# Design review: a nanobody against a bacterial Knr4/Smi1-like protein

The target is a bacterial Knr4/Smi1-like domain-containing protein, and the sequence used here may cover just one domain of it.

Target sequence: MVVEFFKKINKGDYKALKISLTKNQIENLMPFYFEGKEEFILFYLTFNGVYFPKGAKISTESFLDVDEDEYYELELEYIYDIEYILEIKEAIKEQSEEVKKFAETHIPFARNAGGNDFFIEIPTGKIKYVSWEYGIEDGLIEVAPSFKDFCGAIEPW

The binder is a 121-residue nanobody (VHH). Both chains are numbered sequentially, so positions do not follow an antibody numbering scheme.

Starting nanobody sequence: QVQLVESGGGLVQAGGSLRLSCAASGYVSSLARMGWFRQAPGKEREGVAAMDFIIEEALYADSVKGRFTISRDKGKNTVYLQMDSLKPEDTATYYCAASLGRFDTDGVDQWGQGTQVTVSS

Folding the sequences together gives this model.
Amino acid sequence: MVVEFFKKINKGDYKALKISLTKNQIENLMPFYFEGKEEFILFYLTFNGVYFPKGAKISTESFLDVDEDEYYELELEYIYDIEYILEIKEAIKEQSEEVKKFAETHIPFARNAGGNDFFIEIPTGKIKYVSWEYGIEDGLIEVAPSFKDFCGAIEPW
Amino acid sequence: QVQLVESGGGLVQAGGSLRLSCAASGYVSSLARMGWFRQAPGKEREGVAAMDFIIEEALYADSVKGRFTISRDKGKNTVYLQMDSLKPEDTATYYCAASLGRFDTDGVDQWGQGTQVTVSS
């Protein structure tokens, strides 16, 4: 049975970065608990990272709260392989004490062409985005309620 | 901030080889791409080669494919450009470049100081 992670972008518009992992490998590398981690594991059993050579985007419009009227369209270029997730998680701690605290509860898993990162929030599993130009306080955007919802909302650029 | 230092330029006869290096220091761990641009006098700066750290692939300008090889020493945050079969047309100032994202002149986040490569006929 083929598990469909991408609902709005076709197979020709993305490619796997690296050889997929076993469940034990994923669990050993990602010991962090978060809601919806099961879908994250299923994704990495199929794709150890994904590249969008023609670019991709995600709109926050589908996930607005009832009293929100502003939404964002965010560029997406990569979903990281797991080893790179771990490298980036450690690396961003060097930016500042603010980012170090943020990195304790957020897992960077994707990046866009502008160099900005998407995160999974621990333990909620919510997807966040940080525009590094504006920093955590002013550049944080809520993107999707879960990793599964994030993947299902990815569209062609 | 990231600091980039190039070395290895010089004067060489046509057909010869040079190896450039670029060491990155400071906040280097989030870099997506590092590589080389070059600029001859009176010309626009052009991309030569890049290493994409996320997809782990090398990209080359058509004019240097088969002659130039980019490689990475991950432990030292250093990229190398091996330039073989050099031609007078390769004469330029070579600039190391690093980016968190897109690797074009507008997307480069940091430039090195430049190192001169001169290929005599």

The site on the target combines a helical face (Y84, E87, I88, A91, I92, Q95 and V99) with strand residues including Y51, E77, Y78, R111, G115 and D117. Loops contribute L17, K18, Y80, A113, G114 and W132, among others. All structures and binding effects described here are predicted by computation, and none has been measured.

Each variant is built on the best design so far and compared with it. Mutations are always in the nanobody.

## CDR1 and CDR3

The first variant, T105->E in CDR3, leaves computed binding essentially unchanged and is not kept. The starting nanobody cannot be placed reliably on the target, and the same holds with the added negative charge, so there are no contacts to interpret.

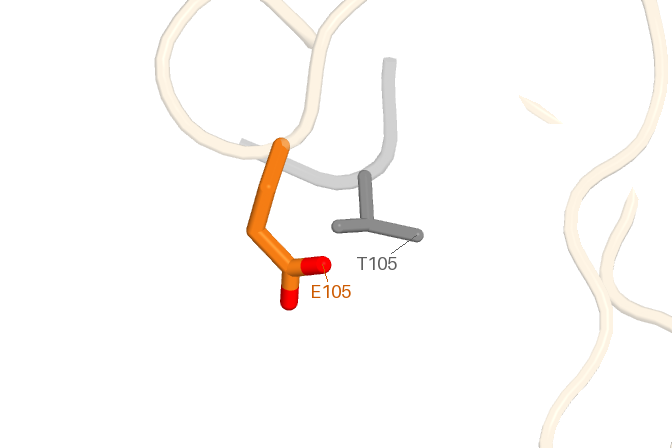
T105->E, with the old side chain in gray and the new one in orange; target residues, blue in the close-ups, are too distant to be drawn here. Throughout, dashed lines are the polar contacts of just the one model drawn; the discussion ignores those that don't recur across predictions.

Pairing S30->P with L31->K in CDR1 gives a variant that ranks worse. Proline restricts the backbone, and lysine puts a charge where a hydrophobic side chain was. Either could be unfavorable, but without a dependable binding position before or after, the cause remains open.

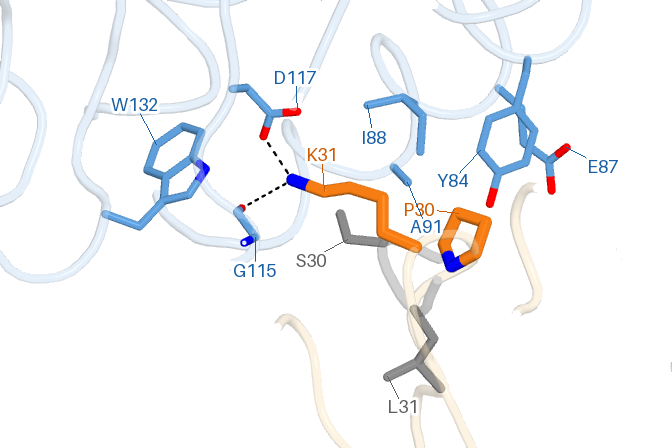
S30->P and L31->K, shown with target residues including Y84, E87, I88 and W132.

V28->I with S30->L, also in CDR1, is predicted to strengthen binding, and both mutations are carried forward. The nanobody now takes up a defined position, with L30 resting against target I88 and its backbone hydrogen bonding to target R111. Nanobody I28 has no consistent partner at this stage. A hydrophobic leucine plausibly suits the helical face better than a small polar serine, although the pair does not separate the two contributions.

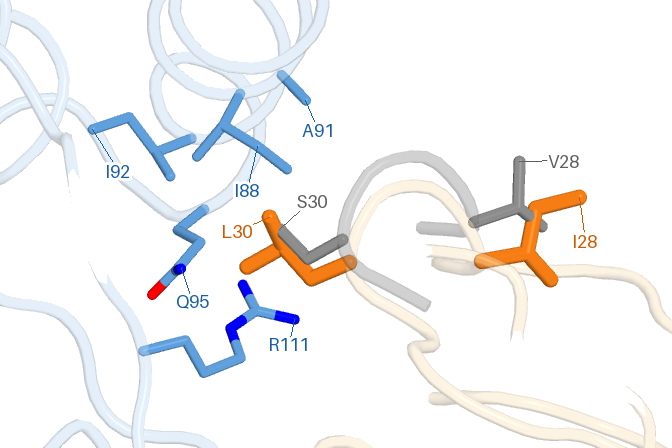
V28->I and S30->L, shown with target I88, A91, I92, Q95 and R111.

With L30->S in CDR1 and L100->E in CDR3, computed binding goes down. Serine removes the side chain that lay against target I88, while glutamate replaces a leucine that only grazed target R111 and G115. The placement becomes uncertain again. That fits a role for leucine at position 30, though the new charge at position 100 may share the blame.

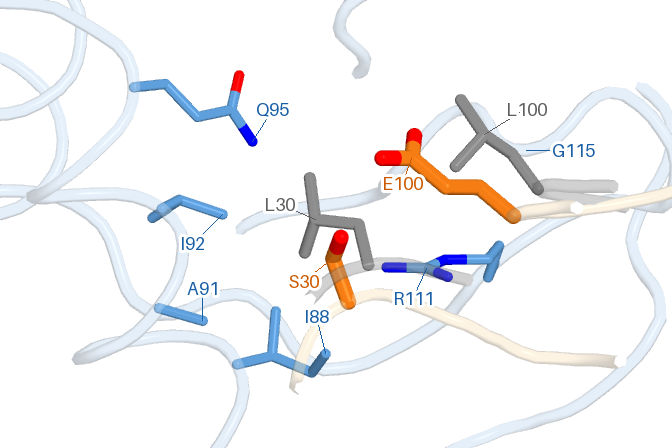
L30->S and L100->E, shown with target residues including I88, I92, R111 and G115.

The combination of R33->K in CDR1 and G107->L in CDR3 ranks better and becomes the best design so far. K33 does what the arginine did, forming a salt bridge with target E77 and a hydrogen bond to target Y78. L107 brushes target A113, where glycine had no lasting contact, and nanobody L100 now settles onto target G115. The gain may reflect a better seated CDR3, but it cannot be assigned to either mutation alone.

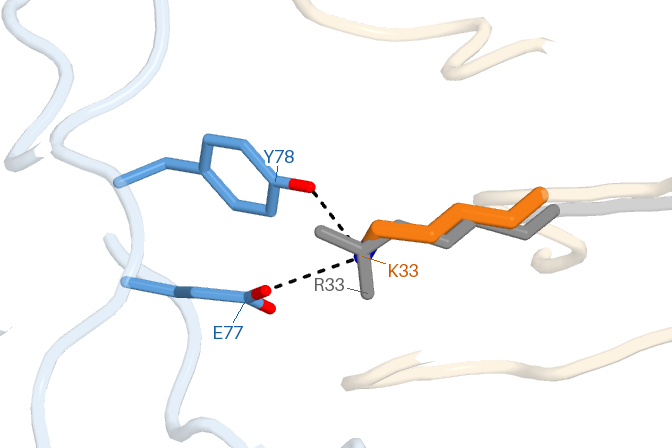
R33->K, shown with target E77 and Y78.

## CDR1 and CDR2, along the helical face and the tyrosines

On its own, I54->W in CDR2 is expected to reduce affinity sharply. The isoleucine lies against target Y78 and Y84, and with tryptophan no reliable complex emerges. An aromatic ring might seem a natural partner for tyrosines, but the much larger indole probably does not fit the available space.

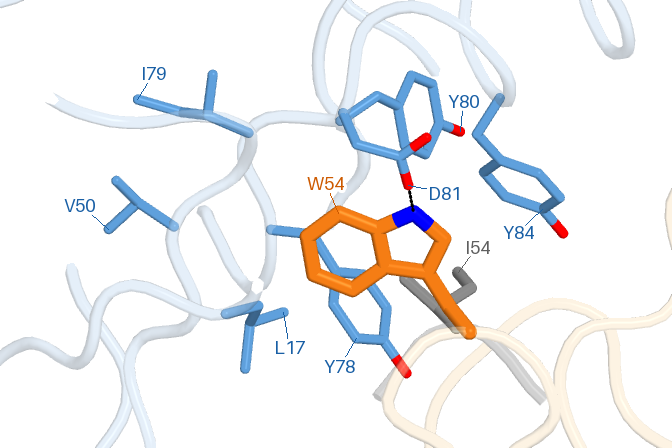
I54->W, shown with target residues including L17, Y78, Y80 and Y84.

For S29->P with M34->V, both in CDR1, the predicted effect is negative. S29 has only glancing contact with target Y84, I88, A91 and E94. P29 gains a backbone hydrogen bond to target Y84, but nanobody Y27 loses its hydrogen bond to the backbone of target A91. Neither residue at position 34 engages the target steadily. Proline may reshape the loop, or valine may alter its support within the nanobody.

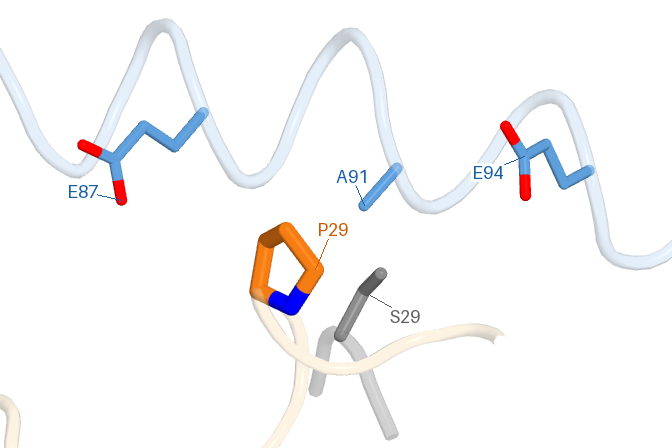
S29->P, shown with target E87, A91 and E94.

A variant carrying L30->N in CDR1 and E56->W in CDR2 ranks far worse. Beforehand, L30 sits against target I88 and I92 and makes its backbone hydrogen bond to target R111, while E56 just reaches target K18. Afterwards, the nanobody has no well-defined position. Asparagine is close to leucine in size but polar, which probably suits those isoleucines poorly. The bulky tryptophan could also interfere.

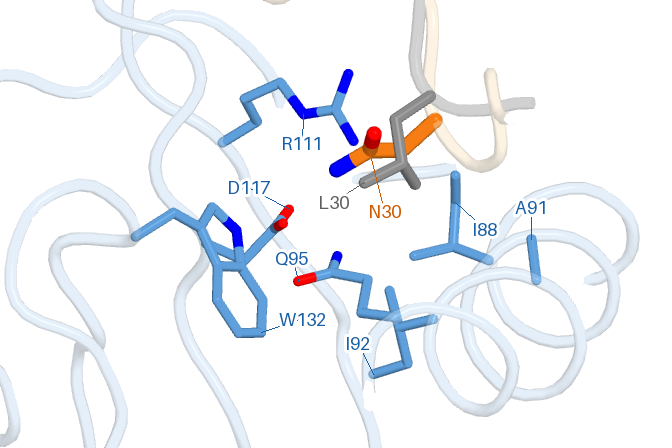
L30->N, shown with target residues including I88, A91, I92 and R111.

L30->F in CDR1 together with I55->L in CDR2 is predicted to weaken binding. F30 keeps target I88 and the backbone bond to R111, but meets A91 in place of I92. L55 retains target Y51 and Y78 and gives up L17.

The nanobody also shifts. Its I28 and S29 reach target W132, and its framework R72 forms a salt bridge with target E87. In exchange, nanobody Y27 parts from target A91 and Q95, and L100 leaves target G115. Both mutations preserve hydrophobicity, so shape is the likelier issue, though the mixed gains and losses offer no single explanation.

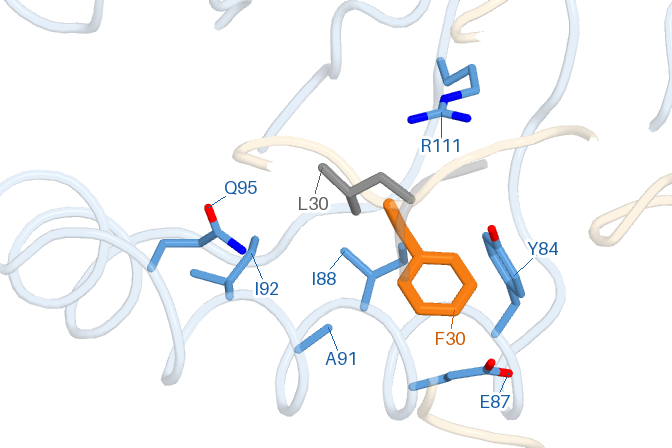
L30->F, shown with target residues including Y84, I88, A91, I92 and R111.

With the single CDR2 mutation D52->T, computed binding goes up by a large margin, and the variant becomes the best design so far. The aspartate lay against target Y78 and hydrogen bonded to it, whereas threonine makes no persistent target contact. The nanobody moves: Y27 leaves target A91 and Q95 to rest on G115 and hydrogen bond to its backbone, and I28 takes over target I92 from L30.

The contacts at position 52 do not account for the gain. One possibility is that holding a carboxylate against the target costs more in lost hydration than its hydrogen bond returns, and removing it lets the loops seat better. A residue can make a plausible contact and still be worth replacing.

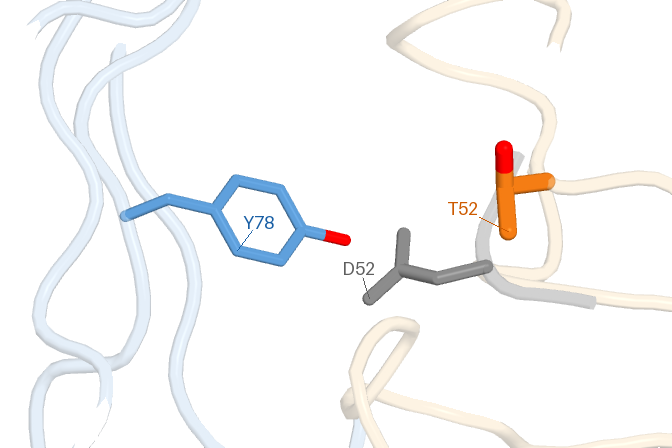
D52->T, shown with target Y78.

## CDR2 and the leucines of CDR1 and CDR3

Combining F53->Y in CDR2 with L100->V in CDR3 has a strongly negative predicted effect. In the best design so far, F53 leans on target Y84, while L100 covers target G114 and makes a backbone hydrogen bond to target R111. The variant cannot be positioned with confidence. Both mutations look conservative, but one adds a polar hydroxyl and the other shortens the side chain and moves its branch next to the backbone.

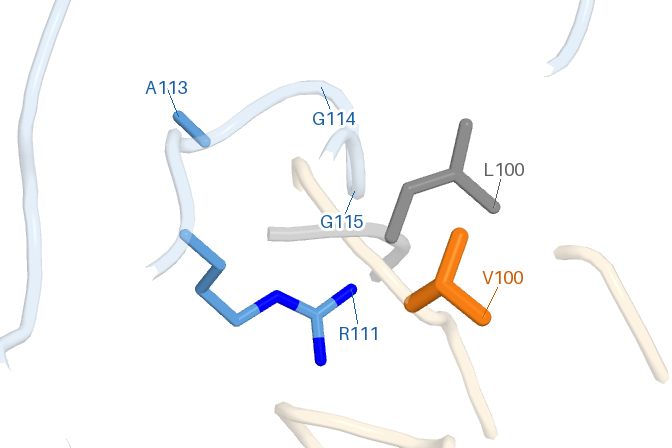
L100->V, shown with target R111, A113, G114 and G115.

F53->Y alone ranks far worse as well. The phenylalanine contact with target Y84 gives way to an uncertain complex, so the added hydroxyl is sufficient for a large loss, and the effect of L100->V remains unknown. The hydroxyl may be crowded, or shielded from water without a hydrogen-bonding partner.

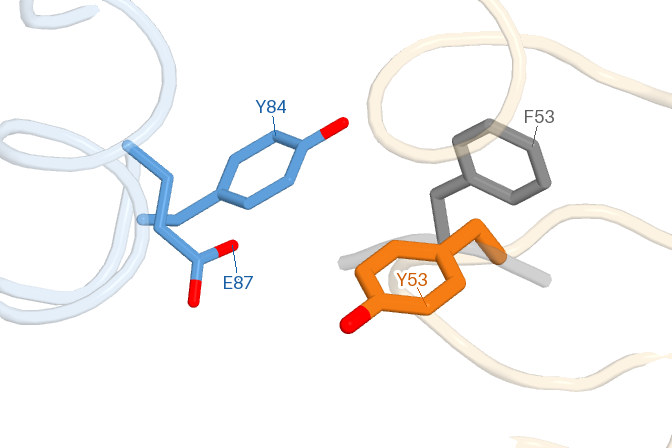
F53->Y, shown with target Y84 and E87.

L30->R in CDR1 with I54->D in CDR2 is expected to reduce affinity greatly. By now L30 nestles among target Y84, E87, I88 and A91, and I54 among target L17, Y78, Y80 and Y84, with backbone hydrogen bonds to target R111 and K18 respectively.

The variant docks differently. Both new residues hydrogen bond to target Y84, and D54 also lies against that tyrosine and forms a salt bridge with target R111. These polar interactions apparently cannot make up for the lost hydrophobic packing.

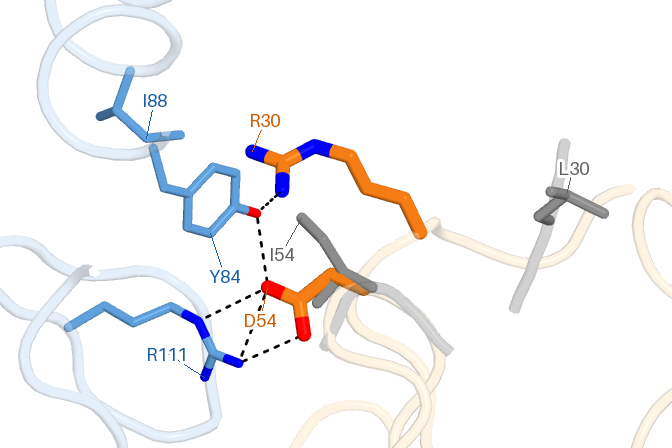
L30->R and I54->D, with the earlier nanobody overlaid on the new pose, shown with target Y84, I88 and R111.

When L30->Q is paired with F53->G, computed binding drops steeply, and the nanobody's placement is no longer trustworthy. Glutamine brings a polar amide to the position that faced target I88 and A91, and glycine removes the ring that met target Y84. Both original side chains touch that tyrosine, so the pair probably strips packing from one shared patch.

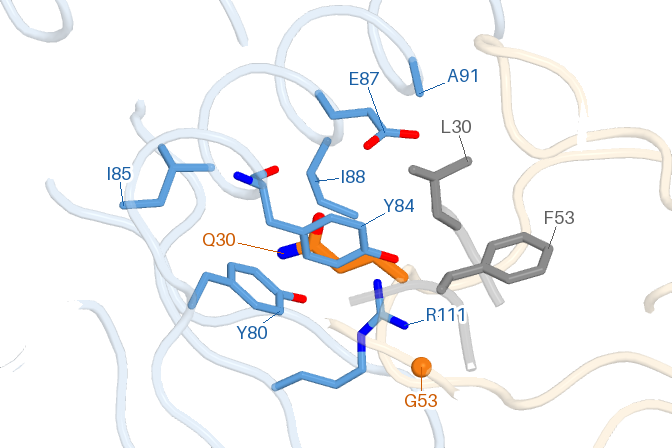
L30->Q and F53->G, with the variant overlaid on the earlier design's pose, shown with target residues including Y84, E87, I88 and A91.

The variant with I54->Y in CDR2 and L100->T in CDR3 ranks far worse and yields no dependable complex. Tyrosine asks for more room where isoleucine met target L17 and the tyrosine cluster. Threonine offers less nonpolar surface than the leucine that covered target G114. This variant alone cannot distinguish the two effects.

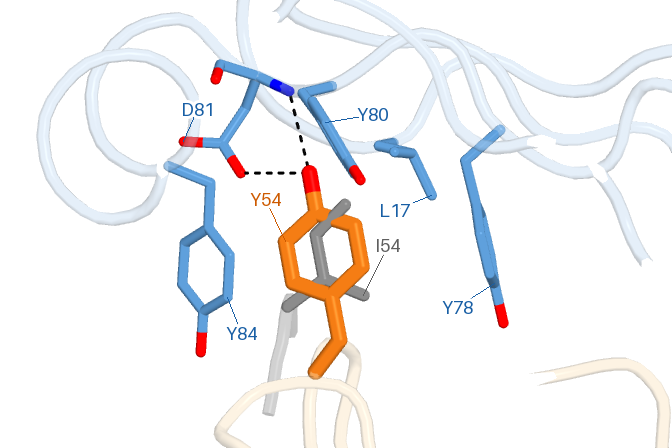
I54->Y, shown with target L17, Y78, Y80, D81 and Y84.

By itself, L100->P in CDR3 is predicted to weaken binding severely. Proline still contacts target G114, but the backbone hydrogen bond to target R111 disappears. Losses spread to the other loops: nanobody I28 leaves target I92, S29 leaves target W132, and I54 loses its backbone bond to target K18. The proline ring probably imposes a backbone shape that disturbs how the whole nanobody sits.

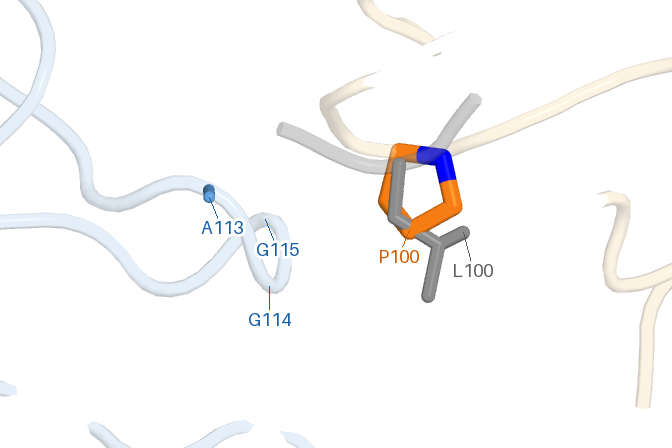
L100->P, shown with target A113, G114 and G115.

For I54->Y as a single mutation, the predicted effect is strongly negative. No reliable arrangement replaces the isoleucine's contacts with target L17, Y78, Y80 and Y84, so this mutation needs no help from L100->T to cause a large loss. As with tryptophan, a large aromatic side chain seems poorly shaped for the position.

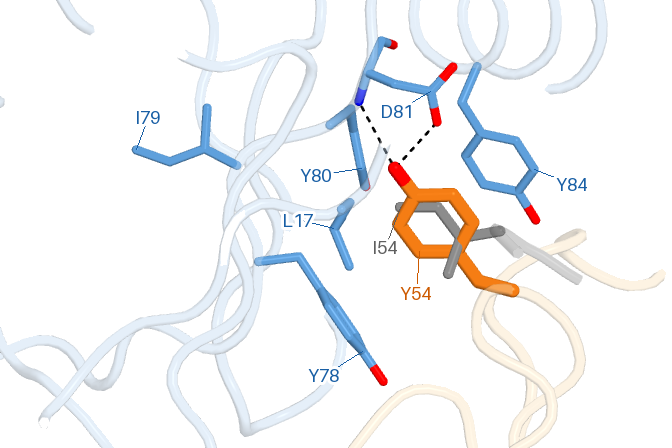
I54->Y, shown with target L17, Y78, I79, Y80, D81 and Y84.

I54->L with I55->M, both in CDR2, sends computed binding far down and leaves the binding position unresolved. I54 is closely surrounded by target residues, while I55 only skims target L17 and K18. That makes the altered branching at position 54 the likelier cause, suggesting that shape matters even at equal size. A contribution from the methionine cannot be excluded.

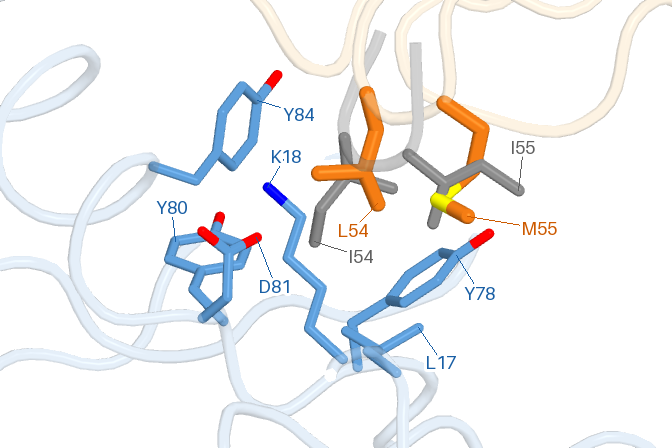
I54->L and I55->M, shown with target residues including L17, K18, Y78, Y80 and Y84.

## The whole interface

The best design overall carries V28->I, S30->L, R33->K, D52->T and G107->L. It ranks far better than the starting nanobody, and its interface is predicted with confidence.

Final nanobody sequence: QVQLVESGGGLVQAGGSLRLSCAASGYISLLAKMGWFRQAPGKEREGVAAMTFIIEEALYADSVKGRFTISRDKGKNTVYLQMDSLKPEDTATYYCAASLGRFDTDLVDQWGQGTQVTVSS

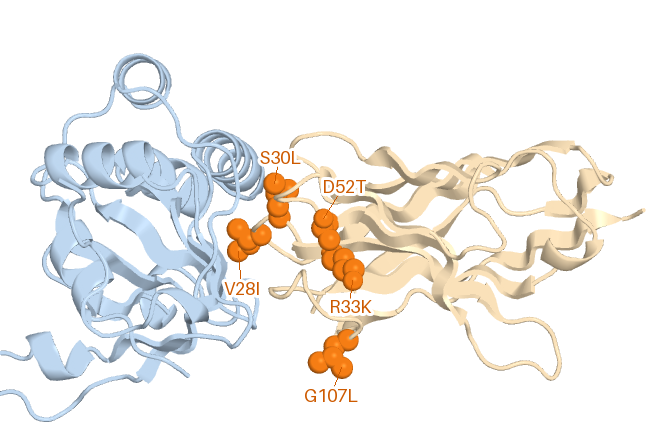
The whole final complex, with the target in pale blue, the nanobody in pale orange and the side chains that differ from the start as orange spheres.

On the helical face, the predictions favor aliphatic side chains in CDR1. Nanobody L30 fits among target Y84, E87, I88 and A91, and I28 meets target I92, Q95, V99 and W132. Polar contacts flank them: nanobody S29 hydrogen bonds to target R111 and D117, and Y27 to the backbone of target G115. Framework R72, K74 and G75 gather around target E87, with R72 forming a salt bridge. Nanobody E56 puts a like charge near that glutamate, but it is never mutated alone, so any benefit of removing it is untested.

At the tyrosine cluster, the predictions favor phenylalanine at nanobody position 53 and isoleucine at 54, with neutral threonine preferred over aspartate at 52. In CDR3, L100 contacts target G114 and R111, and the G101 backbone bonds to target Y78 and A113. Nanobody R102 supplies a positive charge for target E77, and F103 an aromatic ring for target L17, Y51 and Y78, although positions 101 to 103 are never varied.

The clearest things to avoid are tyrosine at 53, large aromatics at 54 and proline at 100, each of which causes a large predicted loss alone. Every variant that replaces L30 also ranks worse, though always alongside a second mutation. Overall, the predictions favor closely fitted hydrophobic side chains at positions 30, 53 and 54, on loops that keep their backbone hydrogen bonds to the target.